Mutating a minibinder against a BFN domain-containing protein

The target is a BFN domain-containing protein from a Marinimicrobia bacterium.

Target sequence: MINVEVNKISYHPPSKGYAVLLQELGGNKQLPIVVGSNEAQAIALAYEGIEMPRPMTHDLLNEIIDSFEAKISKIIINNLSKGTFFAQVFIRTKNNTEIKIDSRPSDAIAIALKSLAPIFATK

Starting binder sequence: MSELERDAVEIYFRLAREYPDNPKAAQLIFMFEFFDRFPDKYDLSDEELRELARIFDKEYEKYRARERNQ

Folding the sequences together gives this model.
């Protein structure tokens, strides 16, 4: 399992979607994840730290988590099969238990960027 | 006005109107909407589109200033 960061987001003509490039922190490994336009847009807004006048969906999700006095501790991006990824969001509750929630990689990345939670990817 | 500028300005002014106090959001969303609308029509980099959005933001602010003074 490696710690990664969002490096860049670029249009990916073969898929008519966007590539979110995850870069290994302190290393040379890279993981491109292809997502749709709306998903890439949400990640880019979070990456740039751009606050919208109204809470967007991922802001609302983080506000809901905060209202239960819980915190996102990390996310993990997993490879399900060649080219198919899923993610897990780890939440630390106020009772110091840990909840694992399945998520799309795009949503997990956006939530992690907005909450400054670490992002990991499996090898 | 070039075809590129016509295609781009309509998108940017709509977004600037939708997000009047958040030009960074308008500029970022513009890039995604422009690529989505014209995926194969232009050979522009992300940086070239960012610069175009900054130019149109200045033009939009001039337009808003004139409307406030009318």
């Amino acid at each position: 399992m490696i710690n990664v960061e969002v490096n860049k987001i670029s249009y990916h003509p073969p898929s008519k979607g966007y590539a979110v490039l995850l870069q290994e922190l302190g290393g040379n490994k890279q993981l491109p994840i292809v997502v749709g336009s709306n998903e890439a847009q949400a990640i880019a807004l979070a990456y740039e730290g751009i606050e919208m006048p109204r809470p967007m969906t991922h802001d609302l999700l983080n506000e809901i988590i905060d209202s239960f006095e819980a915190k996102i501790s990390k996310i993990i991006i997993n490879n399900l099969s060649k080219g198919t990824f899923f993610a897990q969001v780890f939440i630390r509750t106020k009772n110091n238990t840990e909840i694992k929630i399945d998520s799309r990689p795009s949503d997990a990345i956006a939530i992690a960027l907005k909450s400054l939670a670490p992002i990991f990817a499996t090898k | 006005m070039s075809e590129l500028e016509r295609d781009a300005v309509e998108i940017y002014f709509r977004l600037a109107r939708e997000y009047p106090d958040n030009p960074k959001a308008a500029q970022l969303i513009f890039m995604f909407e422009f690529f989505d609308r014209f995926p194969d029509k232009y050979d522009l980099s992300d940086e070239e589109l960012r610069e175009l959005a900054r130019i149109f933001d200045k033009e939009y602010e001039k337009y808003r200033a004139r409307e406030r003074n009318q």

All structures and binding changes described here are computed predictions, not experimental observations.

1. The first mutant has leucine in place of the binder's Ile29, which rests against target Gln41 from helix 2. This mutation is predicted to help binding, and the mutant becomes the working design. Leu29 only grazes target Gln41 and Met52, and binder Arg50 loses its salt bridge to target Glu48, so the contacts do not explain the gain.

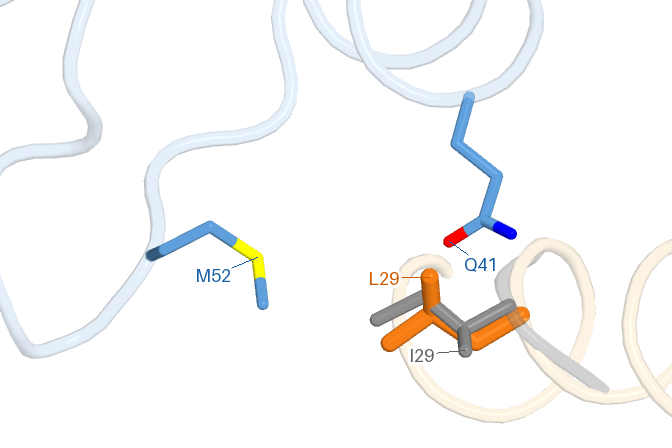
Leucine (orange) in place of Ile29 (gray), with target Gln41 and Met52 (blue). Throughout, dashed lines are the polar contacts of just the one model drawn; the text follows the consensus of the predictions, so the two can differ.

2. Asparagine goes in place of Ala25, leucine in place of Phe35 and serine in place of Asp36. On the target, Ala25 brushes Ile50 and Met52, Phe35 lies against Tyr11 and Tyr18, and Asp36 hydrogen-bonds to Tyr18 and Ser37. Predicted affinity falls far below the working design's. No reliable bound arrangement emerges; losing the ring or the hydrogen bonds may matter, but no mutation can be singled out.

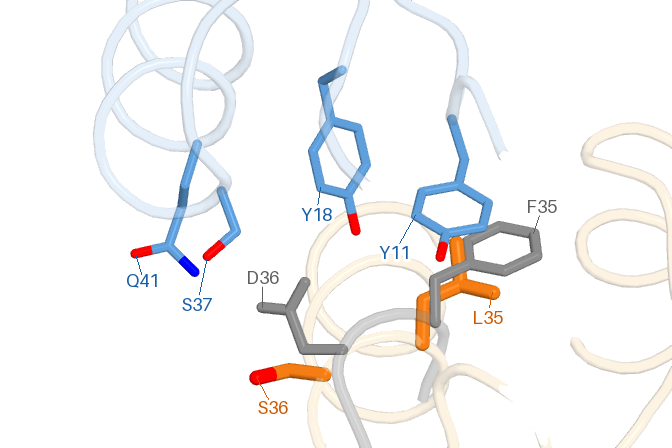
Leucine and serine in place of Phe35 and Asp36, with target Tyr11, Tyr18, Ser37 and Gln41.

3. This mutant has phenylalanine in place of Tyr19, lysine in place of Leu28 and leucine in place of Phe35. Tyr19, in a loop, meets target Met52 and Pro53; Leu28 covers target Ala44, Leu45 and Ile50; Phe35 touches target Tyr11 and Tyr18. The computed outcome against the working design is a large loss. The binder's placement becomes uncertain, possibly because lysine brings a charge to a nonpolar patch.

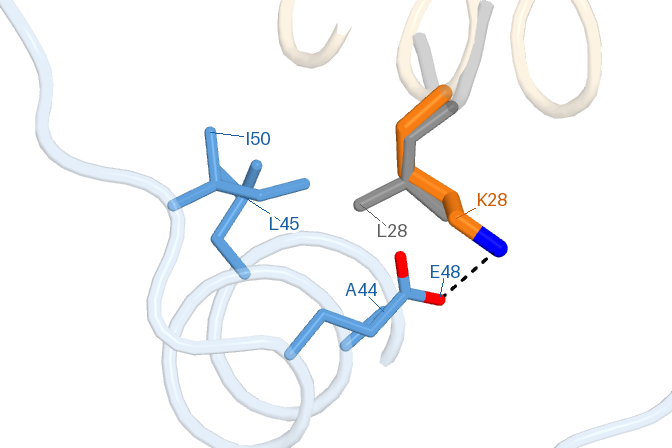
Lysine in place of Leu28, with target Ala44, Leu45, Glu48 and Ile50.

4. Alanine goes in place of Asp40, which forms a salt bridge from helix 2 to target Lys16. The mutant is expected to engage the target about as strongly as the working design, which stays unchanged. The bridge disappears and the binder shifts, parting its Lys24 from target Ile50. New contacts may compensate: binder Leu29 and Leu49 meet target Gln41 and Pro13, respectively, and binder Asp57 pairs with target Lys8.

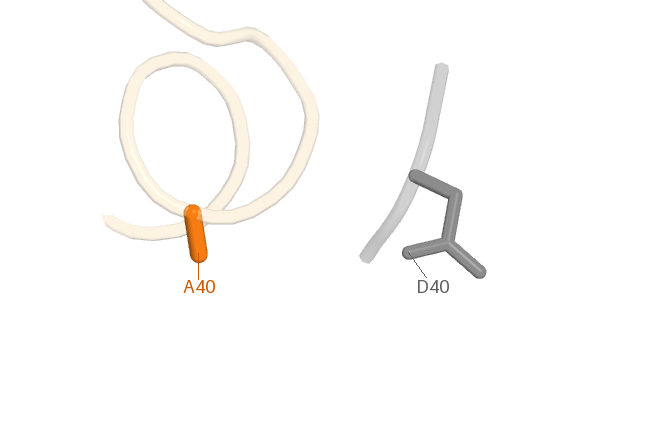
Alanine in place of Asp40, with the old binder overlaid on the new pose.

5. Consider phenylalanine in place of Leu28, the helix 2 residue covering target Ala44, Leu45 and Ile50. It is predicted to hurt binding badly. No trustworthy complex results, suggesting that this patch cannot accommodate a bulky, rigid ring, even a hydrophobic one.

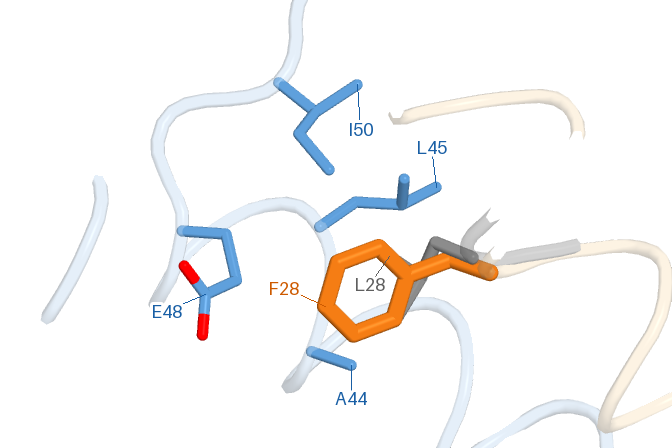
Phenylalanine in place of Leu28, with target Ala44, Leu45, Glu48 and Ile50.

6. Leucine goes in place of Phe32, which reaches from helix 2 among target Tyr18, Ala40, Gln41 and Ala44 and makes a backbone hydrogen bond to Tyr18. Modelled affinity is greatly diminished versus the working design. The binder has no dependable placement, perhaps because leucine cannot fill the space the flat ring occupies.

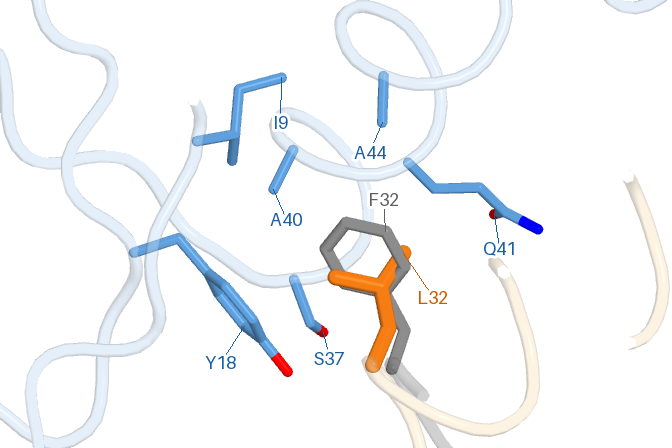
Leucine in place of Phe32, with target Tyr18, Ala40, Gln41 and Ala44.

7. Tyrosine in place of Phe32 adds a hydroxyl to the ring in that same site. Compared with the working design, the predicted outcome is a loss. Tyr32 keeps the same neighbors but lacks the backbone hydrogen bond to target Tyr18; making room for the hydroxyl may disturb the fit.

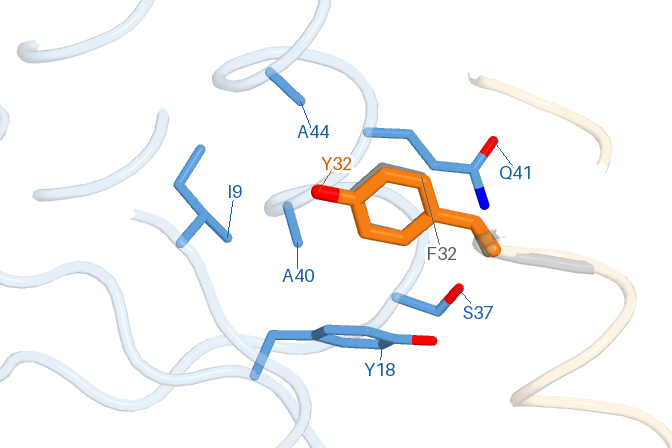
Tyrosine in place of Phe32, with target Tyr18, Ala40, Gln41 and Ala44.

8. Histidine goes in place of Pro39, a helix 2 residue that just reaches target Tyr11. The mutant is modelled to bind about as strongly as the working design and is not kept. His39 presses against Tyr11 and hydrogen-bonds to it, but binder Asp40 loses its bridge to target Lys16, so the effects may cancel.

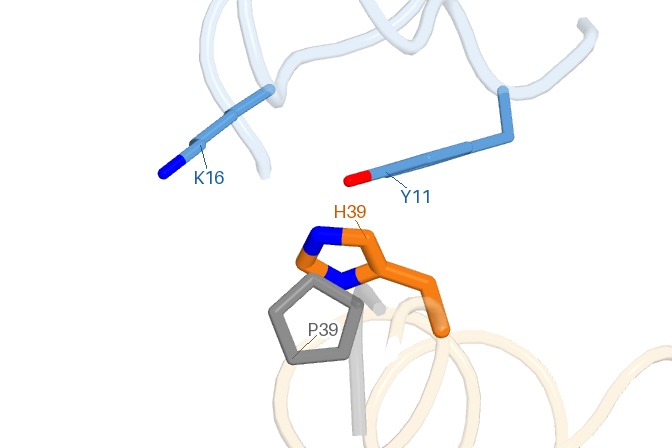
Histidine in place of Pro39, with target Tyr11 and Lys16.

9. Take methionine in place of Lys24, which leans on target Ile50 early in helix 2. It is predicted to hurt binding severely. The complex is too uncertain to interpret. Methionine could offer similar nonpolar contact, so lysine's charge may matter.

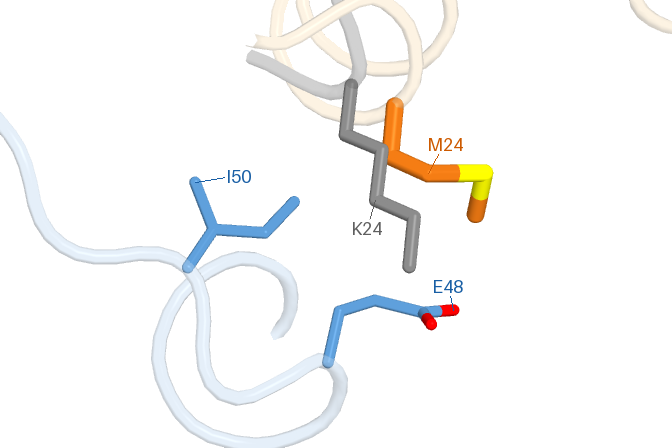
Methionine in place of Lys24, with target Glu48 and Ile50.

10. Valine goes in place of Ala25, which lightly touches target Ile50 and Met52 from helix 2. Predicted affinity is roughly retained, and the working design keeps alanine. Val25 sits more firmly on Met52, but binder Asn22 loses its hydrogen bond to the backbone of target Glu51, a possible trade-off.

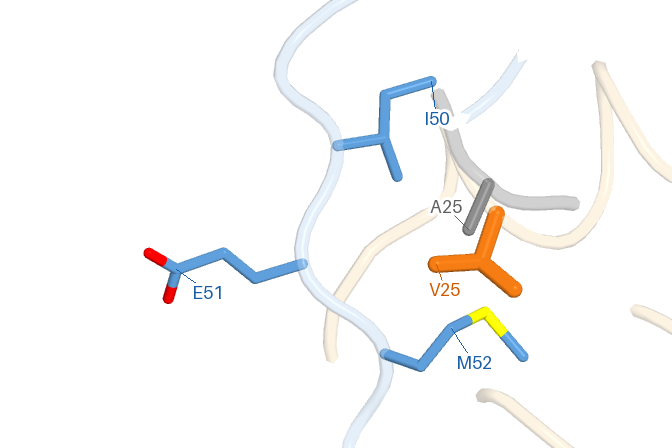
Valine in place of Ala25, with target Ile50, Glu51 and Met52.

11. This mutant has valine in place of Phe32, the ring amid target Tyr18, Ala40, Gln41 and Ala44. The computed outcome is a large loss against the working design. As with leucine, no convincing complex emerges, which suggests the site needs a larger, flatter side chain.

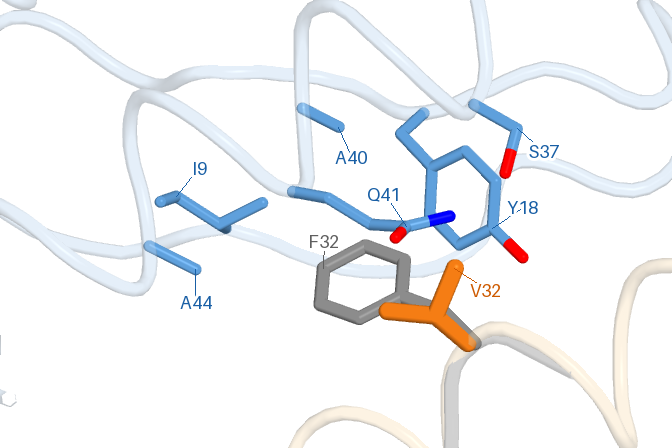
Valine in place of Phe32, overlaid on the earlier design's pose, with target Tyr18, Ala40, Gln41 and Ala44.

12. Serine goes in place of Val9, lysine in place of Glu18 and tyrosine in place of Phe35. The first two, in helix 1, make no lasting target contact, while Phe35 meets target Tyr11 and Tyr18. The mutant is predicted to engage the target more strongly than the working design, and all three mutations carry forward. Ser9 and Lys18 stay off the interface, Tyr35 retains only the Tyr11 contact, and binder Leu29 settles against target Gln41. Which mutation helps is unresolved.

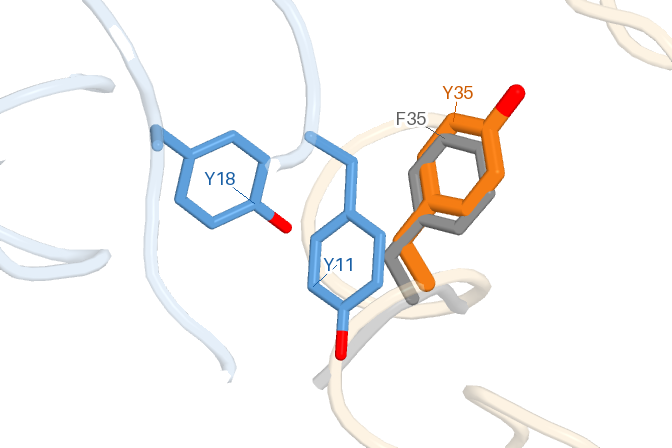
Tyrosine in place of Phe35, with target Tyr11 and Tyr18.

13. Let's look at leucine in place of Ala25, which now rests on target Met52. It leaves predicted binding about the same and is not kept. Leu25 also reaches target Ile50, but binder Leu29 loses its hold on target Gln41. Extra bulk here again seems to exchange one contact for another.

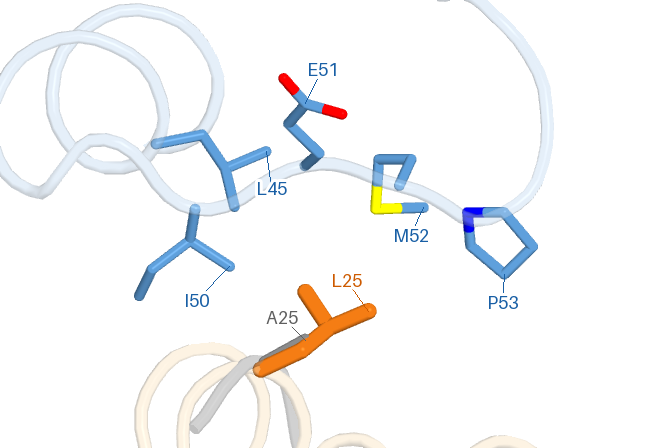
Leucine in place of Ala25, with target Ile50, Glu51 and Met52.

14. Serine goes in place of Pro39, which still only skims target Tyr11. Computed affinity improves, making this the working design. Like histidine, Ser39 lies against Tyr11 and hydrogen-bonds to it, but binder Asp40 keeps its salt bridge. The smaller side chain probably adds the bond without disturbing its neighbor.

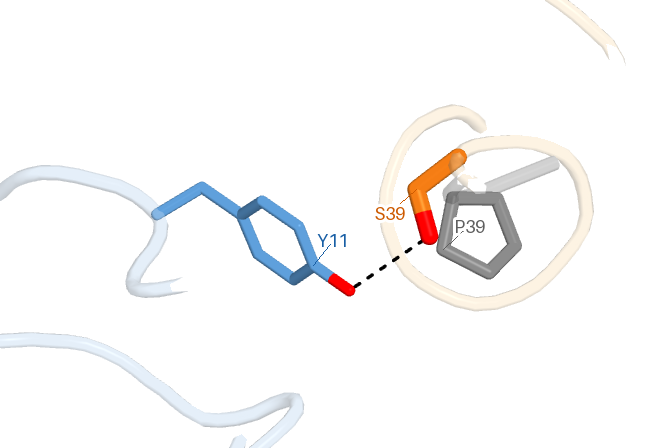
Serine in place of Pro39, with target Tyr11.

15. This mutant has glutamate in place of Tyr19, phenylalanine in place of Leu28 and asparagine in place of Asp36. On the target, Tyr19 touches Met52 and Pro53, Leu28 covers Ala44, Leu45 and Ile50, and Asp36 hydrogen-bonds to Tyr18 and Ser37. The predicted outcome is a heavy loss against the working design. The binder cannot be placed reliably. Phe28, damaging by itself earlier, could be sufficient cause.

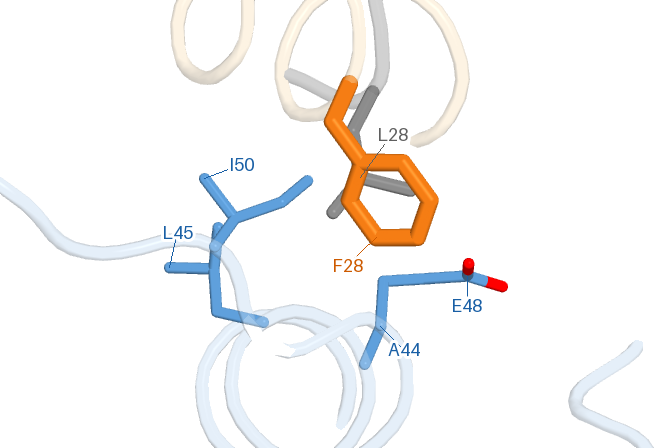
Phenylalanine in place of Leu28, with target Ala44, Leu45, Glu48 and Ile50.

16. Methionine goes in place of Leu29, arginine in place of Tyr35 and phenylalanine in place of Tyr42. Leu29 meets target Gln41 and Tyr35 meets target Tyr11, while Tyr42, in a loop, has no consistent target partner. The mutant is expected to bind far less strongly than the working design. The new side chains keep those contacts, but binder Phe32 and Asp36 lose their hydrogen bonds to target Tyr18, which may explain the drop.

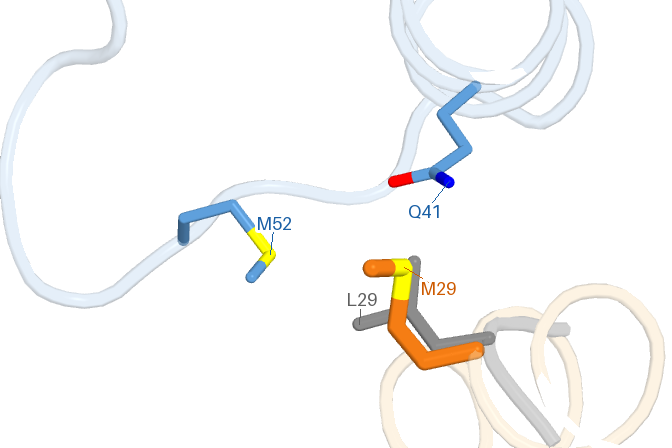
Methionine in place of Leu29, with target Gln41 and Met52.

17. Consider isoleucine in place of Ala25, asparagine in place of Leu28 and methionine in place of Tyr35. The old residues touch the target at Met52, the patch around Leu45, and Tyr11, respectively. The combination is predicted to hurt binding and is not kept. Ile25 adds target Ile50 and Met35 keeps Tyr11, but Asn28 loses target Ala44, and binder Asn22 loses its bond to target Glu51. A polar amide on a nonpolar patch is one plausible cause.

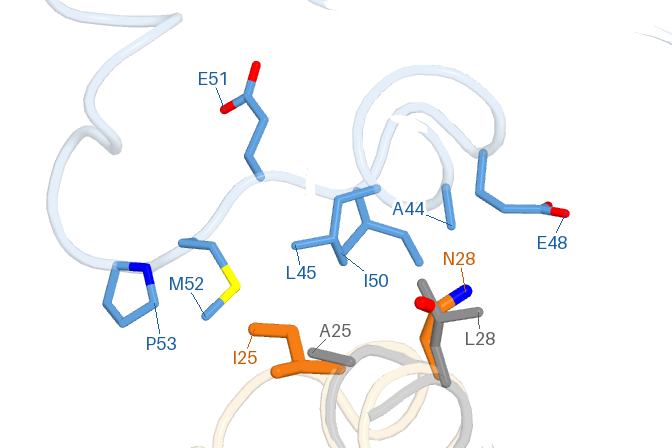
Asparagine and isoleucine in place of Leu28 and Ala25, with target Ala44, Leu45, Ile50 and Met52.

18. Proline goes in place of Lys24, which lies against target Ile50. Predicted affinity is sharply diminished versus the working design. Pro24 still touches Ile50, so the contacts offer no explanation. Both proline and methionine remove the charge here, and proline may also strain the backbone.

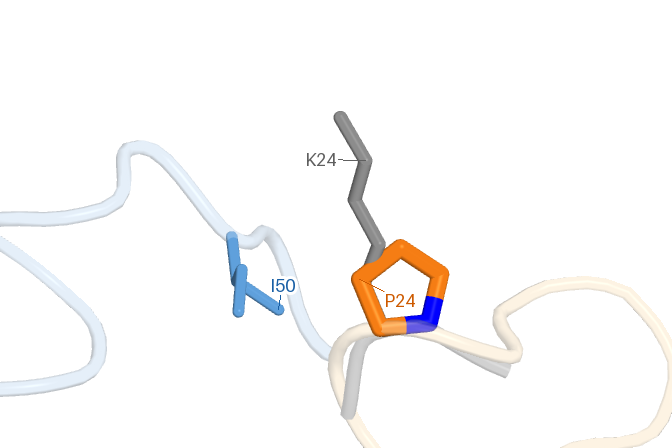
Proline in place of Lys24, with target Ile50.

The best design is mutant 14, predicted to bind far better than the start. It carries serine in place of Val9, lysine in place of Glu18, leucine in place of Ile29, tyrosine in place of Phe35 and serine in place of Pro39.

Final binder sequence: MSELERDASEIYFRLARKYPDNPKAAQLLFMFEFYDRFSDKYDLSDEELRELARIFDKEYEKYRARERNQ

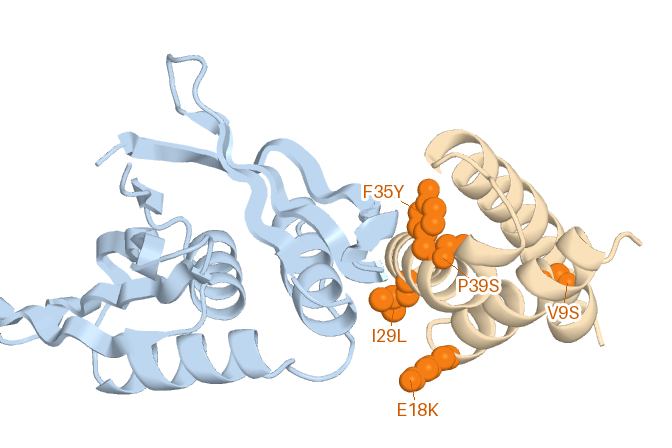
The final complex, with the target pale blue, the binder pale orange and side chains changed from the start as orange spheres.

The predictions favor an interface carried by the binder's helix 2. Its center wants phenylalanine at 32, against target Tyr18, Ala40, Gln41 and Ala44, and leucine at 28, against target Ala44, Leu45 and Ile50. They also favor lysine at 24, leucine at 29 and a small hydrogen-bonding serine at 39. Alanine suffices at 25. Tyr19, Tyr35 and Asp36 appear worth keeping, though they are changed only alongside other residues.

The predictions argue against smaller aliphatic residues or tyrosine at 32, phenylalanine and probably polar residues at 28, and methionine or proline at 24. They also suggest protecting the hydrogen bonds to target Tyr18, and expecting little from a new contact that displaces an existing one.